# Designing a nanobody against a STAS/SEC14 domain protein

The target is a STAS/SEC14 domain-containing protein from a Flavobacteriales bacterium, possibly just one domain of it. The site spans helices and loops, mixing hydrophobic side chains with charged ones.

Target sequence: MAHDHIDTPVATVEYGDELVVVRFKAGVTLTVSGIVALLTARKRSVDRGPLPVLVLFPDDEMDFDLSMITTDHYKDHPVEGHSKALAWVTRNAHNDRFARLYFTYFPSPVPSAVFLEEAEARVWLRQVCG

Starting nanobody (VHH): QWQLVESGGGLVQAGGSLRLSCTASGFTISDLHLGWYRQTAGNEREWVALILDEDLSSYADSVKGRFTISRDNAKNTVYLQMNSLKPEDTAVYYCTAAKFLGIGNFEFYWGQGTPVTVSS

Predicted starting complex, target first:
Amino acid sequence: MAHDHIDTPVATVEYGDELVVVRFKAGVTLTVSGIVALLTARKRSVDRGPLPVLVLFPDDEMDFDLSMITTDHYKDHPVEGHSKALAWVTRNAHNDRFARLYFTYFPSPVPSAVFLEEAEARVWLRQVCG
Amino acid sequence: QWQLVESGGGLVQAGGSLRLSCTASGFTISDLHLGWYRQTAGNEREWVALILDEDLSSYADSVKGRFTISRDNAKNTVYLQMNSLKPEDTAVYYCTAAKFLGIGNFEFYWGQGTPVTVSS
Repeated sequence: MAHDHIDTPVATVEYGDELVVVRFKAGVTLTVSGIVALLTARKRSVDRGPLPVLVLFPDDEMDFDLSMITTDHYKDHPVEGHSKALAWVTRNAHNDRFARLYFTYFPSPVPSAVFLEEAEARVWLRQVCG
Repeated sequence: QWQLVESGGGLVQAGGSLRLSCTASGFTISDLHLGWYRQTAGNEREWVALILDEDLSSYADSVKGRFTISRDNAKNTVYLQMNSLKPEDTAVYYCTAAKFLGIGNFEFYWGQGTPVTVSS
């Protein structure tokens, strides 16, 4: 099977048969326009049906502007058609705080959870999507 | 009757430093997210720095390592320490605050701006 691999300004997306992996890039500031580009690219894959999504932060502390935590990114880019569940792997306390603040302000429309480590996120995705 | 008032701008030589202050009146900043933006003529405002309600800070790539955002909740003031200034840092600097009002809703406060000119 040929994997789809999409490169956007803020992240890469790899489509597997049973899992989508989104990798945020190190050294890149997250912006609303960057997230729009990522979600637009994700929308083009809806014919695959919804899959579990693993969202990987880099080991670096990611930078965000204020709009990243005050904008509902999914309102105009709904994820139910392509994402069965979202597991966020934040790797450090800085990234963890940003991710948890976002979901406090904008509850996820699909099952979602935040983890420090990738192994725990993968276990959780198997449990909820099973 | 809320206000955010910036101060500390001015003319400085390249390589120099300035400290911007932004003091709030009419509301308390302690539970708010605070930021600095800058704008040159004919351009949209550019994000510079953000400080969350619990001391986590974030910076634009162009200022990392040179600028530091901080807050003093007792003085109701947010600061931007700008070191190693470059001519491209020339802009009007605005402070901003965001207050969470409930799921999906925010109130934003903006100052009037303080000009910074960095001469070569």

All structures and binding outcomes here are computed predictions, not measurements. Numbering runs sequentially along each chain rather than following an antibody scheme. Each candidate is built on, and compared with, the working design, the best so far.

## 1. What does Ser58Thr do in CDR2?

Result: The modelled interface deteriorates sharply. Ser58 hydrogen-bonds to the target's Asp63 and Phe64 backbone. Threonine keeps the hydroxyl but adds a methyl group that may disturb this geometry, although the candidate cannot be placed reliably enough to tell.

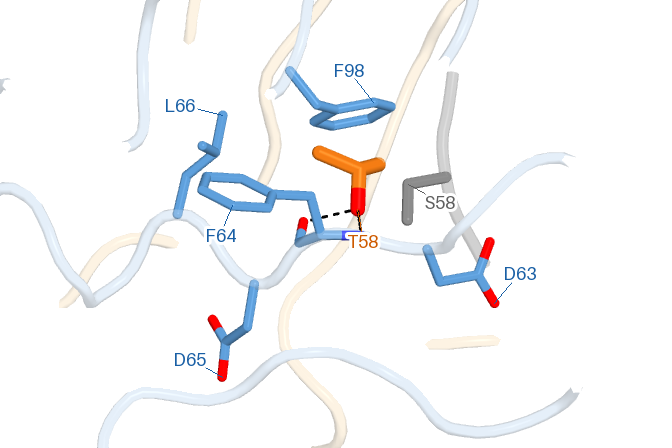
Ser58Thr near target Asp63 and Phe64, with the old side chain gray, the new one orange and target residues blue. Here and below, any dashes link polar atoms that lie close in one sampled model; a bond that most other predictions lack is treated as absent in the text.

## 2. How does Asp55Gly fare in CDR2?

Result: It brings a large predicted loss, with no dependable binding position. Asp55 has no steady target contact, so contacts do not explain this. Glycine may make the loop too flexible.

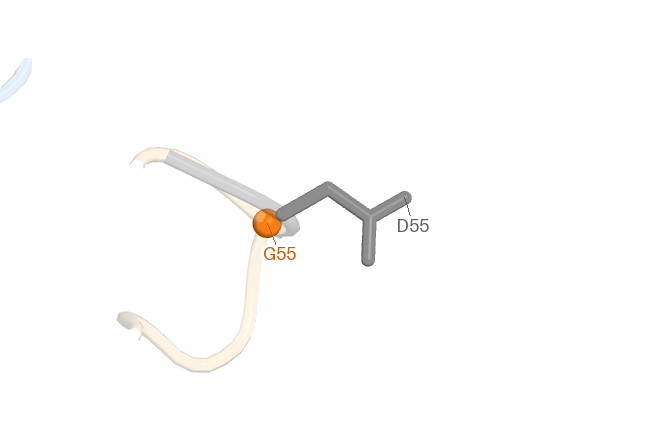
Asp55Gly overlaid on the working design's pose, with no target residue near enough to draw.

## 3. What follows from Leu56Tyr in CDR2?

Result: Computed binding goes down. Leu56 rests against target His94 and Arg97 on a helix. A bulkier aromatic ring may fit poorly there, though its placement is uncertain.

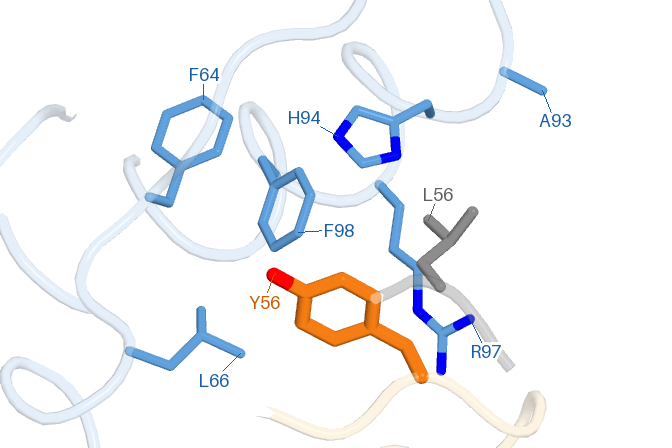
Leu56Tyr beside target His94, Arg97 and Phe98.

## 4. What happens with Ser58Tyr?

Result: Computed binding goes down steeply, and no trustworthy complex emerges. Tyrosine holds its hydroxyl much farther out, probably too far to reproduce serine's hydrogen bonds to target Asp63 and Phe64.

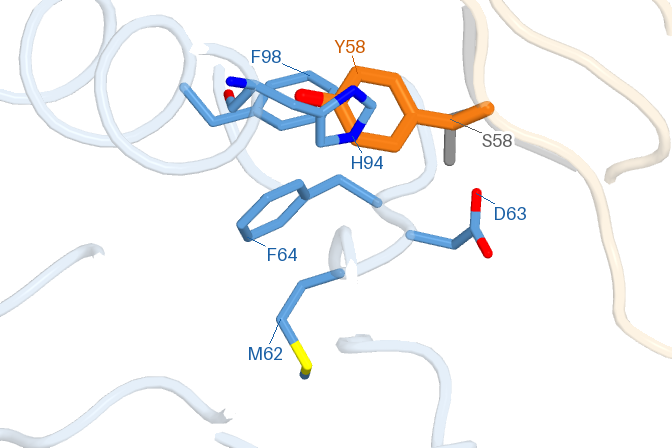
Ser58Tyr overlaid on the working design's pose, near target Asp63, Phe64 and His94.

## 5. What does His33Leu do in CDR1?

Result: The predicted loss is large. His33 touches target Leu66, Ile69 and Tyr105 and hydrogen-bonds to that tyrosine. Leucine's side chain cannot form this bond, which may contribute, but its own contacts are unresolved.

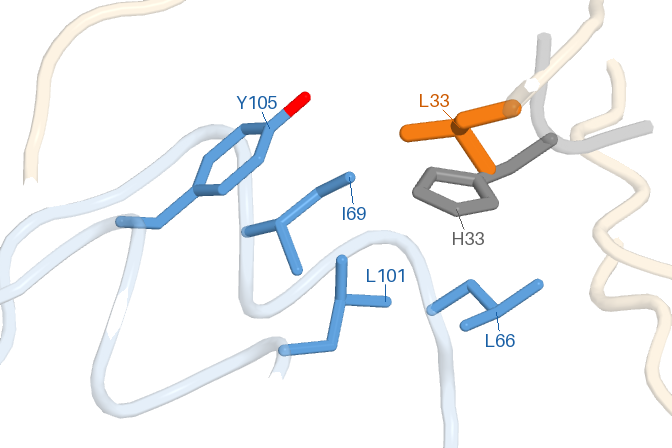
His33Leu among target Leu66, Ile69 and Tyr105.

## 6. How does Phe106Val fare in CDR3?

Result: The modelled interface deteriorates. The binder's Phe106 lies against the target's Thr70, Tyr105 and Phe106. Valine is probably too short to span this largely aromatic patch, and the candidate finds no clear position.

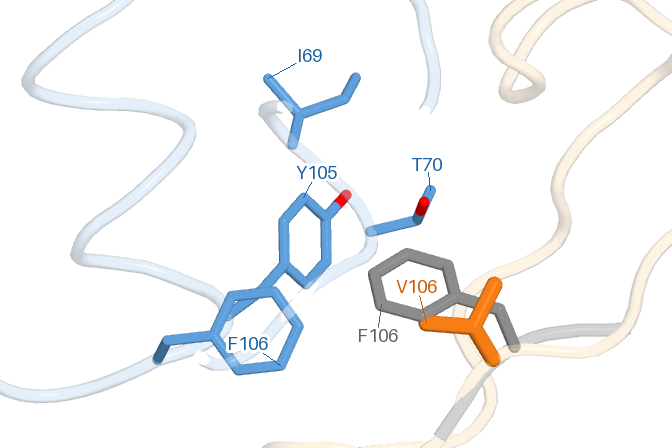
Phe106Val facing target Thr70, Tyr105 and Phe106.

## 7. What do His33Leu and Phe106Trp do together?

Result: Computed binding is about unchanged, and the starting sequence remains the working design. Leu33 touches only target Ile69. Trp106 meets target Ile69, Thr70 and Tyr105 and hydrogen-bonds to the Ile69 backbone, which phenylalanine's ring cannot do. The binder shifts, bringing its Leu52 onto target Tyr105 and its Trp47 off target Phe64.

Since His33Leu alone gives a large predicted loss, tryptophan appears to compensate, perhaps through its broader ring and new bond.

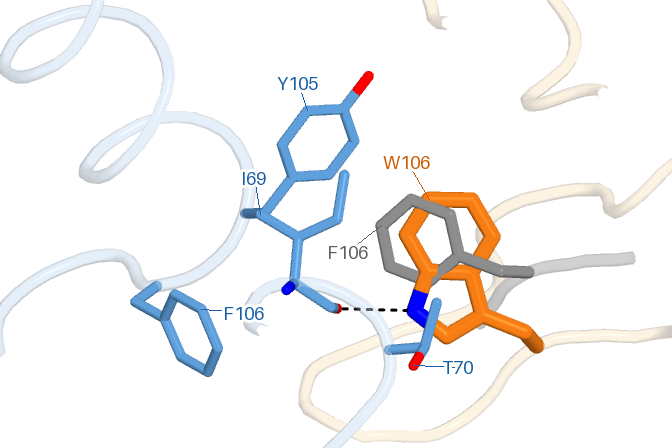
Phe106Trp near target Ile69, Thr70 and Tyr105.

## 8. What do Ser58Thr and Ala98Leu do together?

Result: The modelled interface improves greatly, and both substitutions enter the working design. In CDR3, Ala98 reaches only target Leu66, whereas Leu98 also covers Ile69 and Thr70. Thr58 keeps the hydrogen bond to the target's Phe64 backbone and loses the one to Asp63, while touching both residues.

Ser58Thr alone gives a large predicted loss, so the comparison points to Leu98, which plausibly fills hydrophobic space that alanine leaves empty. Whether threonine helps alongside it is untested.

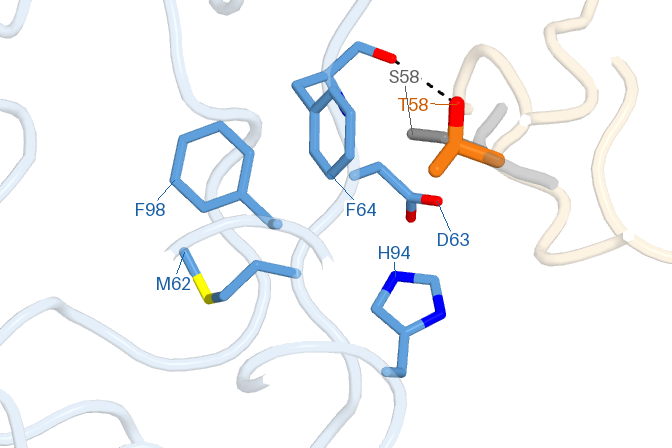
Ser58Thr beside target Asp63, Phe64 and Phe98.

## 9. What does Asp55Gly do in this background?

Result: Computed binding goes down. Neither residue contacts the target consistently. Glycine fares worse in both backgrounds, suggesting that aspartate acts indirectly, perhaps by shaping CDR2.

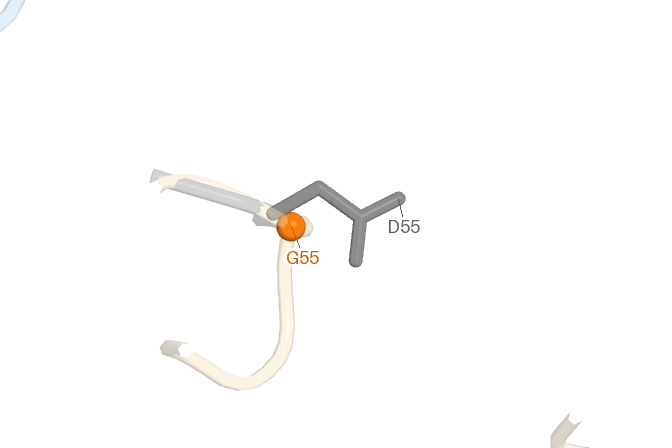
Asp55Gly, with no target residue within drawing distance.

## 10. What follows from Leu52Val in CDR2?

Result: There is a predicted loss. Leu52 bridges target Phe64 and Leu101, but the shorter valine reaches only Phe64. The salt bridge with target Arg97 also passes from binder Glu54 to Asp55. Reduced hydrophobic coverage is a likely cause.

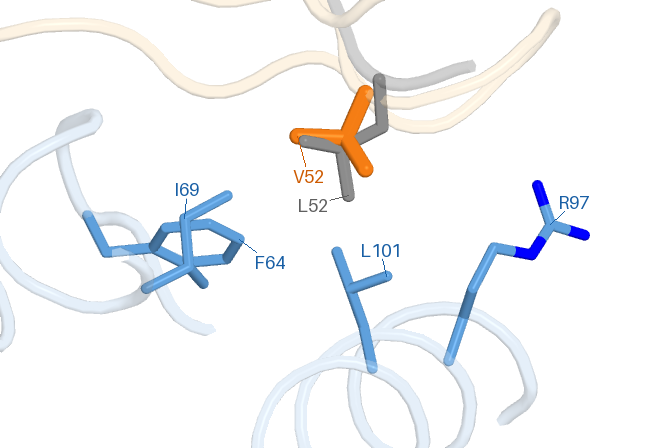
Leu52Val near target Phe64, Arg97 and Leu101.

## 11. How do His33Met and Phe106Ile fare together?

Result: The modelled interface deteriorates severely, leaving no credible arrangement. Both original rings touch target Tyr105, and His33 hydrogen-bonds to it. Losing the rings and that bond may undermine this patch, but neither substitution can be singled out.

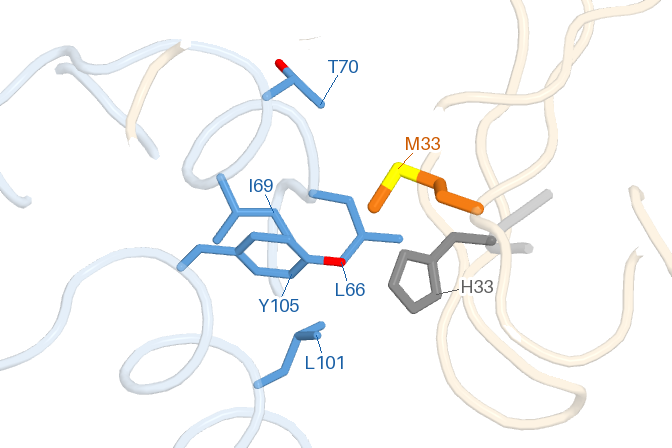
His33Met among target Ile69, Leu101 and Tyr105.

## 12. What does Ser57Met do in CDR2?

Result: Computed binding goes up, and Met57 joins the working design. Ser57 only grazes target His94, and methionine merely brushes His94 and Asp63. Elsewhere, in the binder's framework, Tyr37 gains a hydrogen bond to the target's Leu66 backbone, and Trp47 gains contact with target Thr29. The benefit may therefore be indirect, since methionine's own contacts explain little.

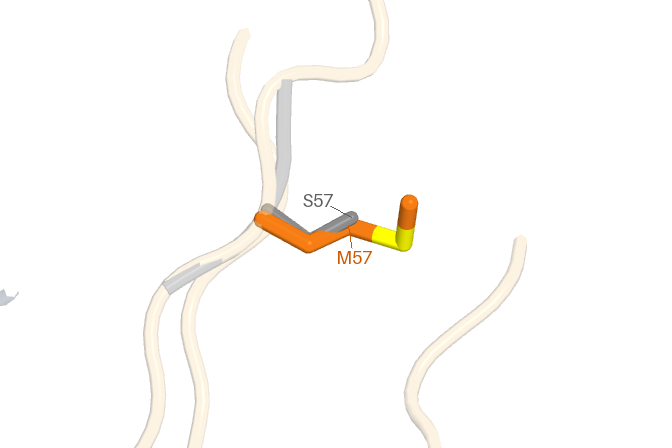
Ser57Met, with no target residue close enough to appear.

## 13. What does Phe106Val do in this background?

Result: It produces a large predicted loss, and the binder's position becomes uncertain. As in candidate 6, valine removes the ring that meets target Thr70, Tyr105 and Phe106. This patch seems to need a broad side chain even with Leu98 present.

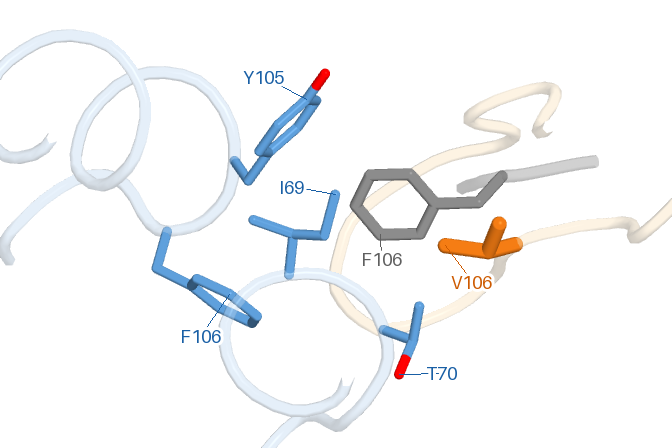
Phe106Val beside target Thr70, Tyr105 and Phe106.

## 14. What happens with His33Pro and Ile103Pro?

Result: The modelled interface deteriorates. Pro33 retains contact with target Ile69 but gives up Leu101 and Tyr105, including the hydrogen bond. In CDR3, Pro103 touches target Pro107 as isoleucine does, while binder Leu98 loses target Leu66. The contacts suggest trouble at position 33, but either proline could reshape its loop, and their effects are not separated.

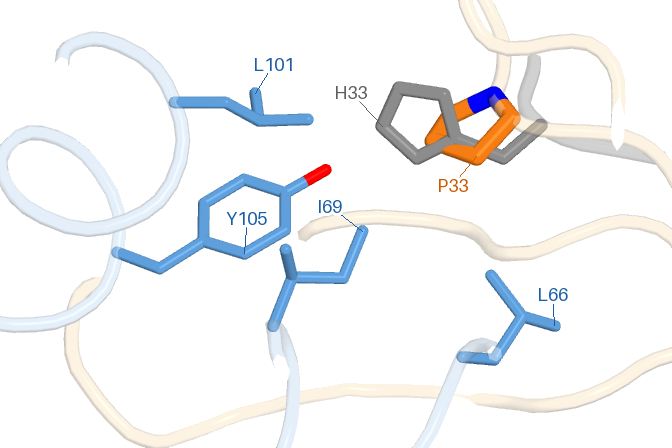
His33Pro near target Ile69, Leu101 and Tyr105.

## 15. How does Leu56Phe fare?

Result: Computed binding goes down sharply. Phenylalanine keeps leucine's contacts with target His94 and Arg97 and adds Phe64 and Phe98. However, binder His33 loses target Ile69, and binder Asp55 replaces Glu54 in the salt bridge to Arg97. Target Asp63 gains a hydrogen bond from binder Thr58 but now lies near binder Asp61, a like charge.

Together with Leu56Tyr, this suggests that an aromatic ring here disturbs the surrounding fit, even when it touches more of the target.

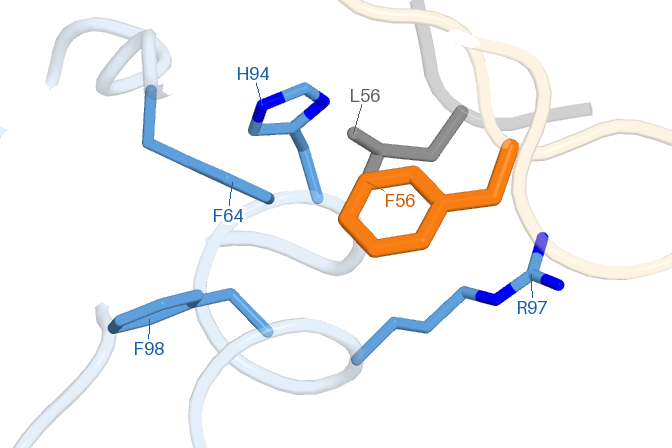
Leu56Phe among target Phe64, His94, Arg97 and Phe98.

## 16. What do Tyr59Arg and Ile103Pro do together?

Result: The pair gives a predicted loss. In CDR2, Arg59 keeps the hydrogen bond to target Asp63, which uses the binder's backbone, and Pro103 still meets target Pro107. Binder Phe100 gains target Thr104, but Leu50 loses target Phe64 and Leu98 loses target Ile69. Looser hydrophobic packing may be responsible, though neither substitution is tested alone.

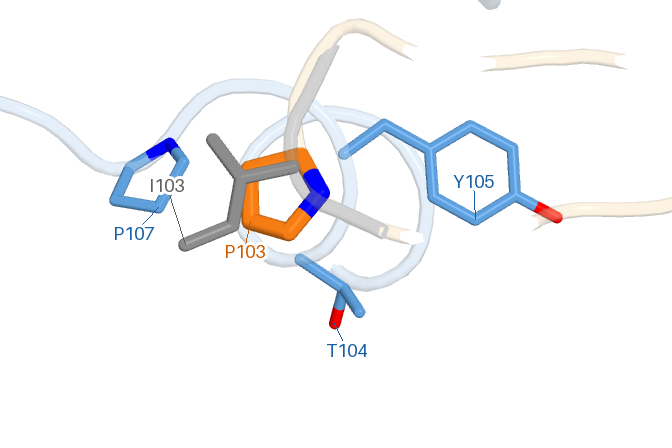
Ile103Pro near target Thr104, Tyr105 and Pro107.

## The final design

The best design overall is candidate 12, carrying Ser57Met, Ser58Thr and Ala98Leu. It shows a large predicted gain over the start, and its interface is modelled with moderate confidence.

Final sequence: QWQLVESGGGLVQAGGSLRLSCTASGFTISDLHLGWYRQTAGNEREWVALILDEDLMTYADSVKGRFTISRDNAKNTVYLQMNSLKPEDTAVYYCTALKFLGIGNFEFYWGQGTPVTVSS

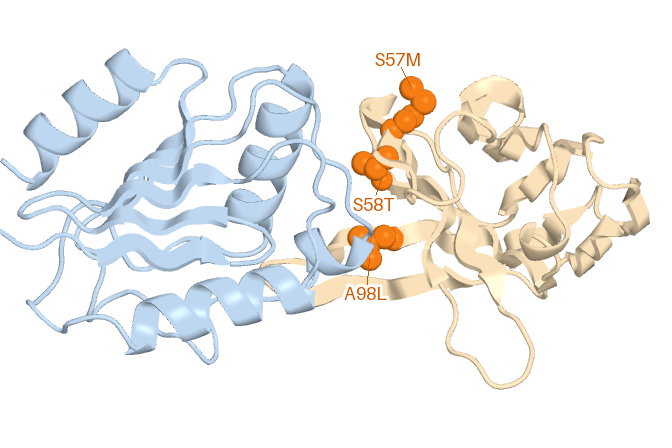
The final complex, with the target pale blue, the binder pale orange and the Ser57Met, Ser58Thr and Ala98Leu side chains as orange spheres.

## What this target wants from a binder

The predictions favor hydrophobic coverage of target Phe64, Leu66, Ile69 and Thr70. Leucine suits binder positions 98 and 52, supported by Trp47, Leu50 and Phe108. Around target Tyr105, they favor a hydrogen-bonding histidine at binder position 33 and a large aromatic residue at 106.

Polar contacts complete the modelled interface. Binder Asp53 and Glu54 pair with target Arg97, binder Lys64 pairs with target Asp63, and the hydroxyls of binder Tyr37 and Thr58 bond to the target's backbone. Methionine is preferred over serine at 57, while threonine at 58 is supported only alongside Leu98.

In the binder, the predictions argue against glycine at 55, aromatic rings at 56, tyrosine at 58, valine at 52 or 106, and replacing His33 without compensation. They favor added bulk where it extends packing while preserving the surrounding fit.